User: An asparagine in a loop of my target, an MSP domain-containing protein from Rhabditida, lies against a helix of an 84-residue minibinder. How do the two proteins meet?

Target: MEPAELRWSSTGGMQKISLLNQSNERQAIKVKCSDNTVYRVNPVYAIVEPGQTLNVDVMRQNGSNKVDKIVFVTTRAGLEENPKNLFKPGTQSSMMVLPLLATNAAASNNQPAALTAAI

Starting binder: SSSAYFKKAVAKFKAAFKEFAKTGVPSKKFRKAMRSILIIAYKKKIFDSKFWKKYFDKAPEKHREAFNDALGDVRAEVDELMSQ

Expert: That asparagine is N36, and the binder's fourth helix meets it with N68, L71 and R75. On the same helix, A76 rests on target V44, while D73 and E80 form salt bridges with target K30 and K84, respectively. Binder F47, S49 and W52 cover target T37 and Q61. Every structure here, like every gain, loss or lack of effect, is a computed estimate and not a measurement.

User: Call the best design so far the template. What does L71K do to it?

Expert: L71K is predicted to be deleterious. The leucine lies against target N36 and T37, and lysine exchanges that packing for a hydrogen bond to the N36 backbone, which binder R75 stops bonding. New salt bridges from binder E65 and D69 to target K32 apparently fail to compensate.

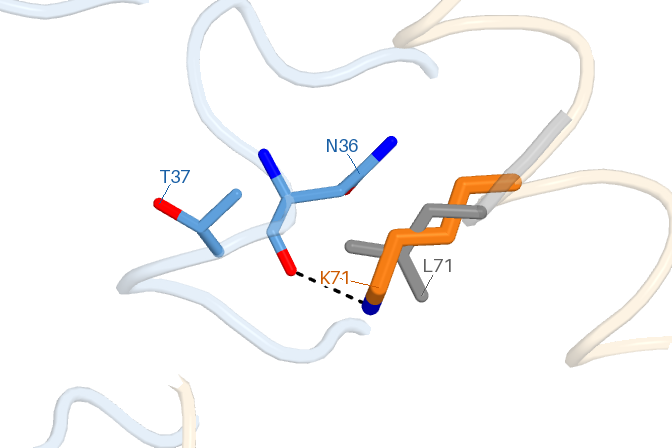
L71K, with the old side chain in gray, the new one in orange, and target N36 and T37 in blue. Here and below, any dashes link polar atoms that lie close in one sampled model; the text counts only contacts that most of the models share.

User: What about G72N, next along the helix?

Expert: This mutant underperforms in silico. Glycine only grazes target N36 and V44, whereas asparagine presses on both, and binder D73 gains a hydrogen bond to target Y45. Those additions don't explain the decline, though the helix may need a tiny residue here to sit close.

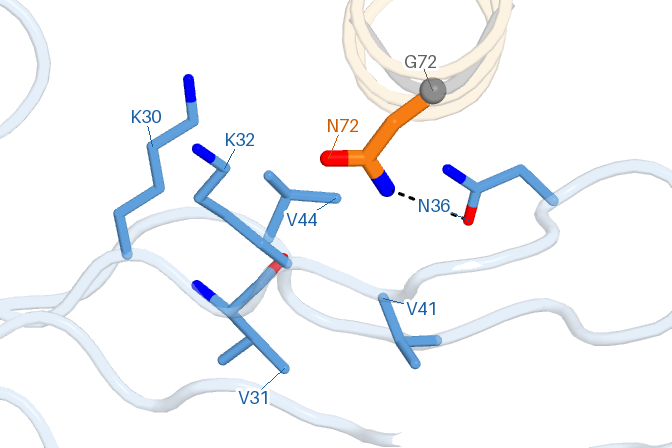
G72N amid target K32, N36 and V44.

User: And L71V?

Expert: It is expected to be a weaker binder. Valine keeps leucine's contact with target N36 but no longer reaches T37, suggesting that hydrophobic character alone is insufficient.

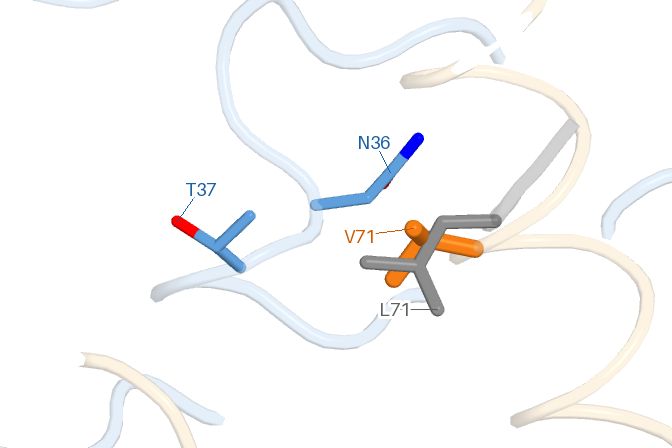
L71V beside target N36 and T37.

User: How does A76V fare?

Expert: A76V is less likely to bind, by the model. Both alanine and valine rest on target V44, so the contacts offer no clear cause. Valine's branching near the backbone generally suits helices poorly, which may matter.

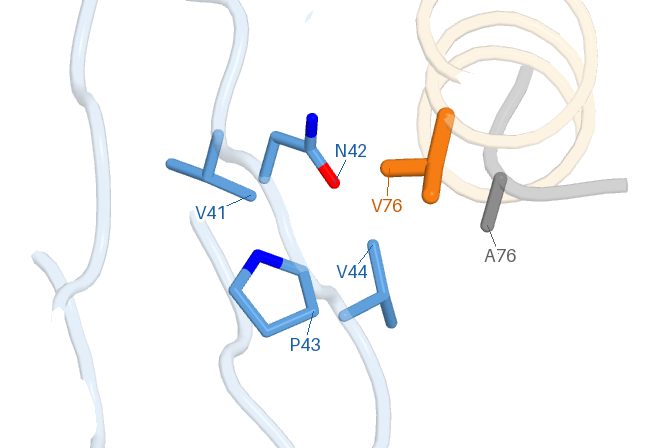
A76V near target N42, P43 and V44.

User: What happens with L71S?

Expert: The mutation is predicted to be strongly deleterious. Small, polar serine hardly reaches target N36 and loses T37 altogether, probably leaving bare the loop surface that leucine covers.

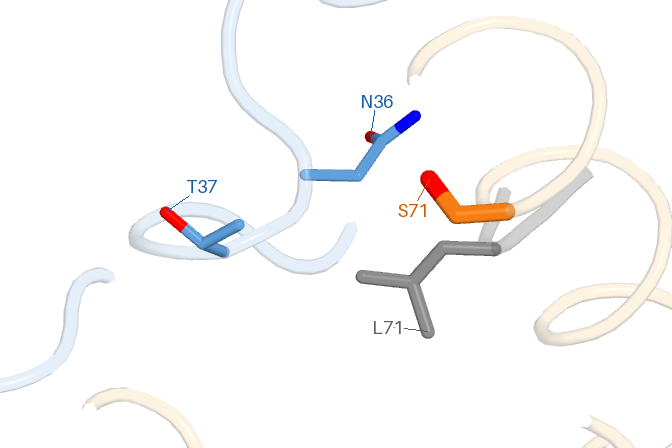
L71S with target N36 and T37.

User: What does D73E do?

Expert: D73E outperforms the starting design in silico and becomes the template. The aspartate's salt bridge with target K30 gives way to a hydrogen bond and packing with target Y45, plausibly because glutamate's extra methylene adds reach and surface to lay against the ring. Elsewhere, binder E77 replaces E80 as the partner of target K84, binder D48 bonds to target Q61, and binder R75 releases the target N36 backbone.

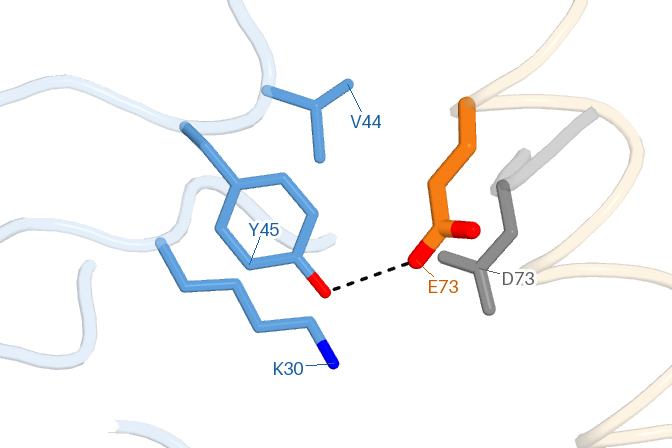
D73E among target K30, V44 and Y45.

User: With E73 in place, what about N68D?

Expert: This is expected to be a much weaker binder. N68, on the fourth helix, hydrogen-bonds to the backbone of target C33 and N36. Aspartate still bonds to N36, but loses C33 and brings a negative charge close to target D35. Repulsion and the missing amide donor are the likely costs.

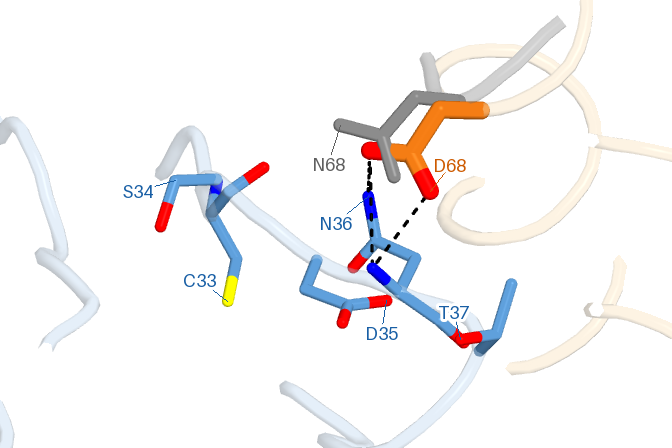
N68D against target C33, D35 and N36.

User: How does L71V behave on this template?

Expert: It again underperforms in silico. As before, valine holds on to target N36 and loses T37, and restoring binder R75's bond to the N36 backbone does not rescue it.

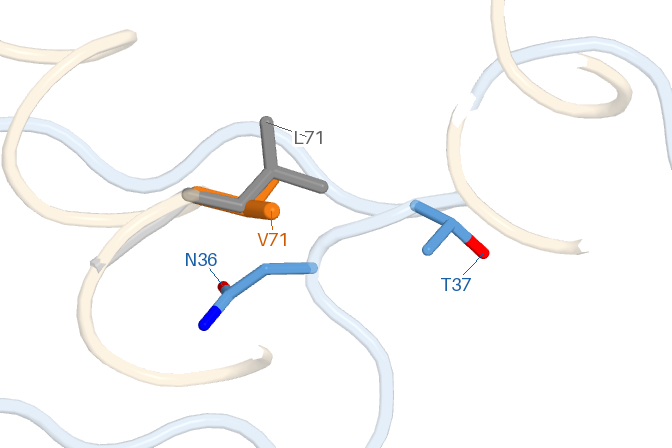
L71V alongside target N36 and T37.

User: And D69T?

Expert: By the model, this mutant is far less likely to bind. D69, also on the fourth helix, only brushes target K32 and N36, yet with threonine no reliable bound arrangement emerges. Losing a negative charge near K32 or destabilizing the helix could be responsible, but there are no contacts to check.

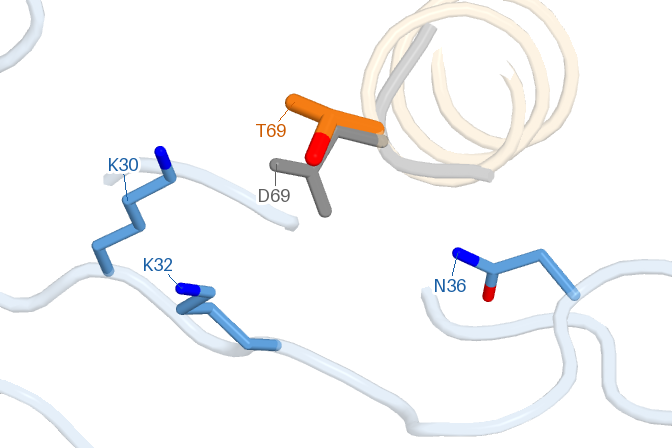
D69T laid onto the template's pose, near target K30, K32 and N36.

User: What comes of A76G?

Expert: A76G is predicted to be neutral, and the template keeps alanine. That methyl group now rests on target N42 and V44, whereas glycine merely skims V44. Binder R75 regains its bond to the target N36 backbone, so the lost packing may be either minor or offset.

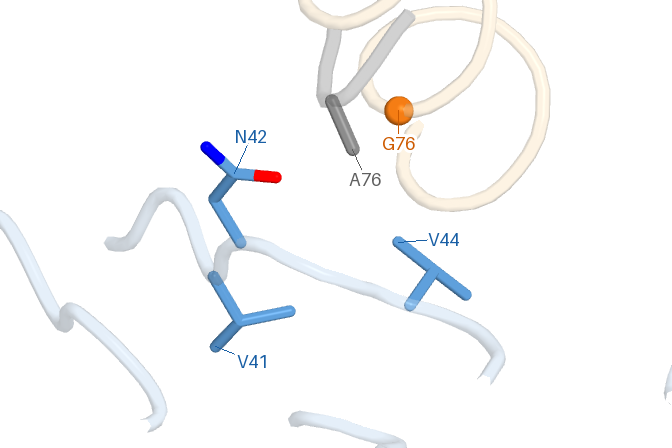
A76G next to target V41, N42 and V44.

User: What about G72Y?

Expert: It underperforms severely in silico. Where glycine lies lightly against target N36 and V44, tyrosine leaves the complex without a trustworthy predicted structure. Together with G72N, this suggests a narrow gap in which larger side chains cost more.

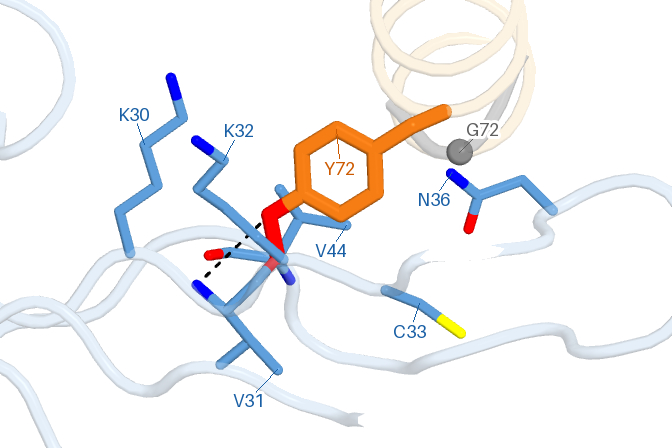
G72Y among target K30, K32, N36 and V44.

User: Does A11K change anything?

Expert: The mutant is about as likely to bind as the template, by the model, and is not carried forward. Position 11 is on the binder's first helix, where neither alanine nor lysine makes lasting contact with the target.

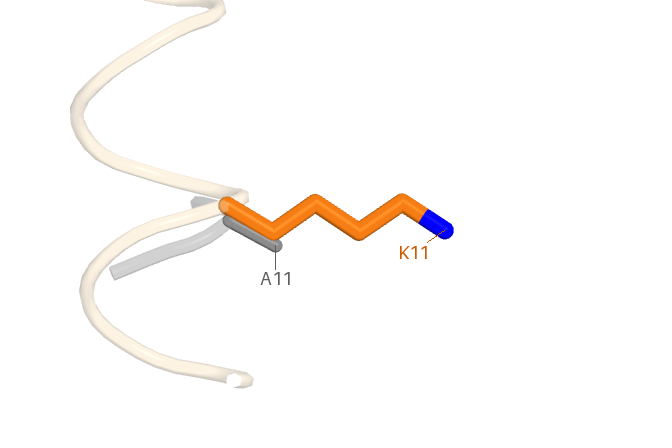
A11K, with no target residue near enough to be drawn.

User: How about R75W?

Expert: R75W is predicted to be beneficial, and it joins E73 in the template. The binder's arginine lies against target R40, putting positive charges side by side. Tryptophan keeps the packing without the charge, and aromatic rings generally pair well with arginine, so both effects may help. Binder D79 also gains contact with target N42, while binder D48 loses its bond to target Q61.

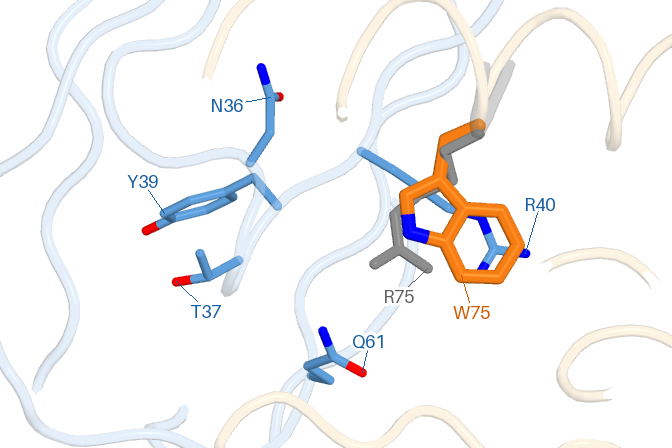
R75W near target N36, R40 and Q61.

User: On that template, what does L71I do?

Expert: It is expected to give a weaker binder. Isoleucine matches leucine in size but, like valine, touches target N36 and misses T37. Binder D79 also slips off target N42. Where the side chain branches seems to matter.

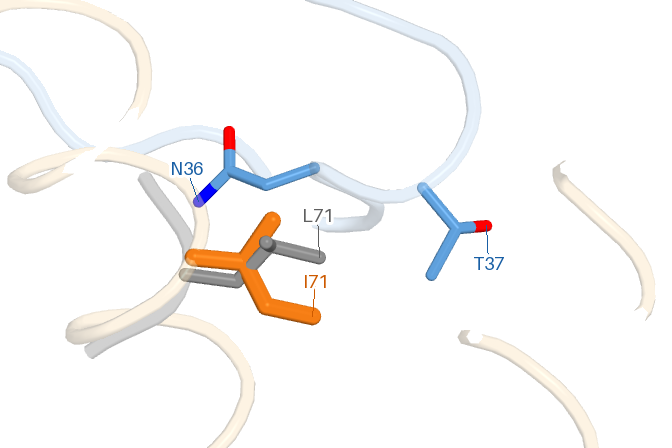
L71I facing target N36 and T37.

User: And N68E?

Expert: N68E is predicted to be highly deleterious. Asparagine bonds to the backbone of target C33 and N36, whereas the glutamate mutant cannot be placed on the target with any certainty. As with N68D, an acid near target D35 is probably a poor substitute for the amide.

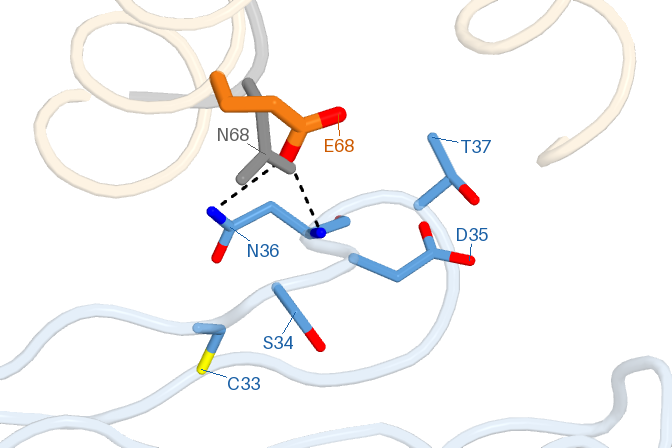
N68E by target C33, D35 and N36.

User: What happens with W75Y?

Expert: This mutant underperforms in silico, so tryptophan stays. Tyrosine still lies on target R40 and adds a hydrogen bond to target Q61, while binder N68 gains one to the target S34 backbone. However, binder D79 loses target N42. Tryptophan's broader ring may be worth more than the added polar contacts.

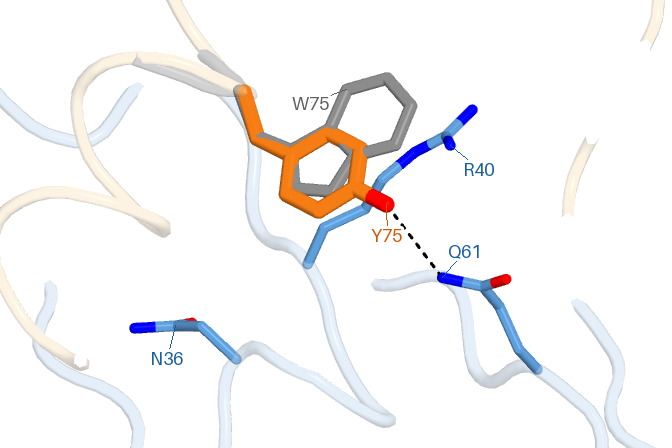
W75Y with target N36, R40 and Q61.

User: What about F47L?

Expert: Its predicted effect is neutral, leaving the template unchanged. From this binder loop, leucine leans on target Q61 just as phenylalanine does, so the aromatic ring appears dispensable.

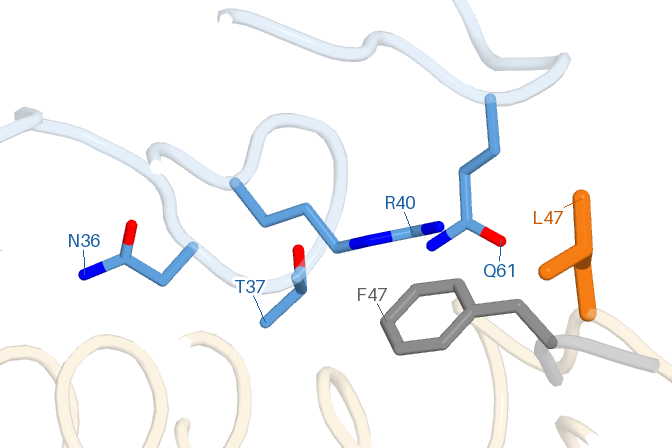
F47L near target T37, R40 and Q61.

User: How does L71Y fare?

Expert: L71Y is much less likely to bind, by the model. Tyrosine retains contact with target N36 and T37, but its surroundings shift: binder F47, W52 and D79 lose their packing against target Q61, T37 and N42, respectively. Although binder S49 settles on T37 and binder E73 on target V44, the bulky ring seems to wedge other parts of the interface apart.

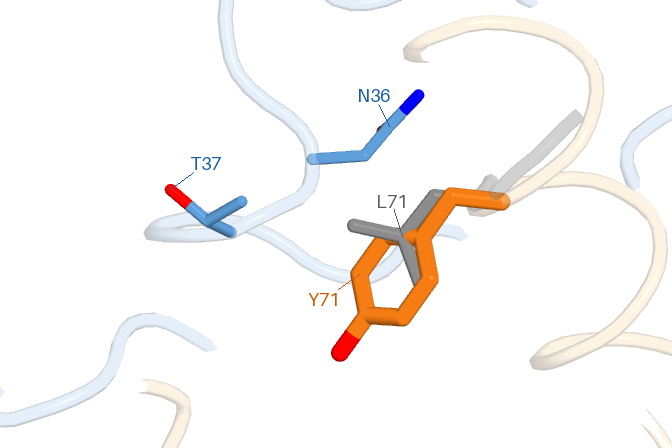
L71Y against target N36 and T37.

User: And F47N?

Expert: F47N is expected to be a stronger binder and becomes the template. Asparagine preserves the contact with target Q61 and adds a hydrogen bond to the target N62 backbone, which neither a phenylalanine nor a leucine side chain can make. Binder D48 takes over from D79 in a salt bridge with target R40 and also bonds to Q61, while binder S49 bonds to the target T37 backbone. This polar network plausibly accounts for the gain.

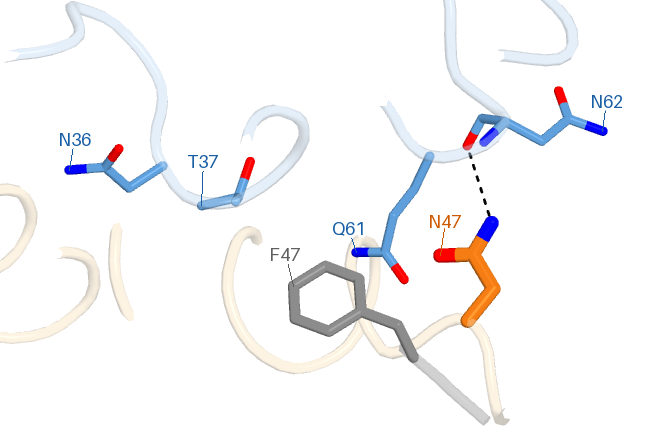
F47N beside target T37, Q61 and N62.

User: Which design is best overall?

Expert: The one carrying F47N, D73E and R75W. It far outperforms the starting binder in silico, and its interface is predicted with confidence.

Final binder: SSSAYFKKAVAKFKAAFKEFAKTGVPSKKFRKAMRSILIIAYKKKINDSKFWKKYFDKAPEKHREAFNDALGEVWAEVDELMSQ

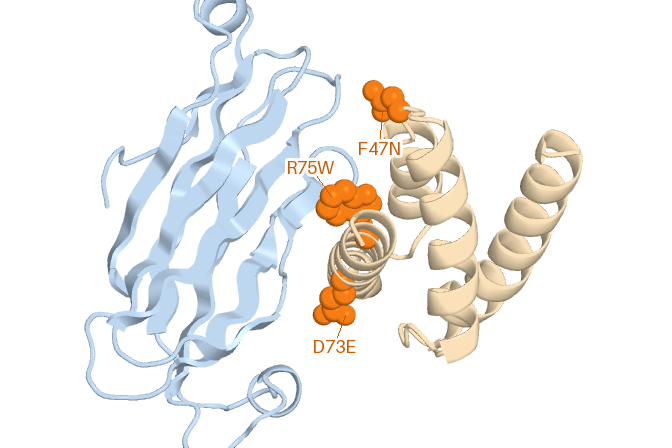
The whole final complex, with the target in pale blue, the binder in pale orange, and the F47N, D73E and R75W side chains as orange spheres.

User: So what does this target want from a binder?

Expert: The predictions favor a helix fitted closely to the target loop around N36. On the binder, that means asparagine at 68 to bond with the loop's backbone, leucine at 71 to span target N36 and T37, and glycine at 72, where room appears scarce. Aspartate is strongly preferred over threonine at 69, despite its light contact.

Around that core, they favor glutamate at 73 to reach target Y45, tryptophan at 75 against target R40, and a small residue at 76. Asparagine at 47 suits target Q61 and N62, with binder D48 and S49 adding polar contacts nearby.

The changes to avoid, by the model, are an acid at 68 near target D35, a positive charge at 75 facing target R40, added bulk at 72 or 76, and a shorter, bulkier, charged or differently branched side chain at 71.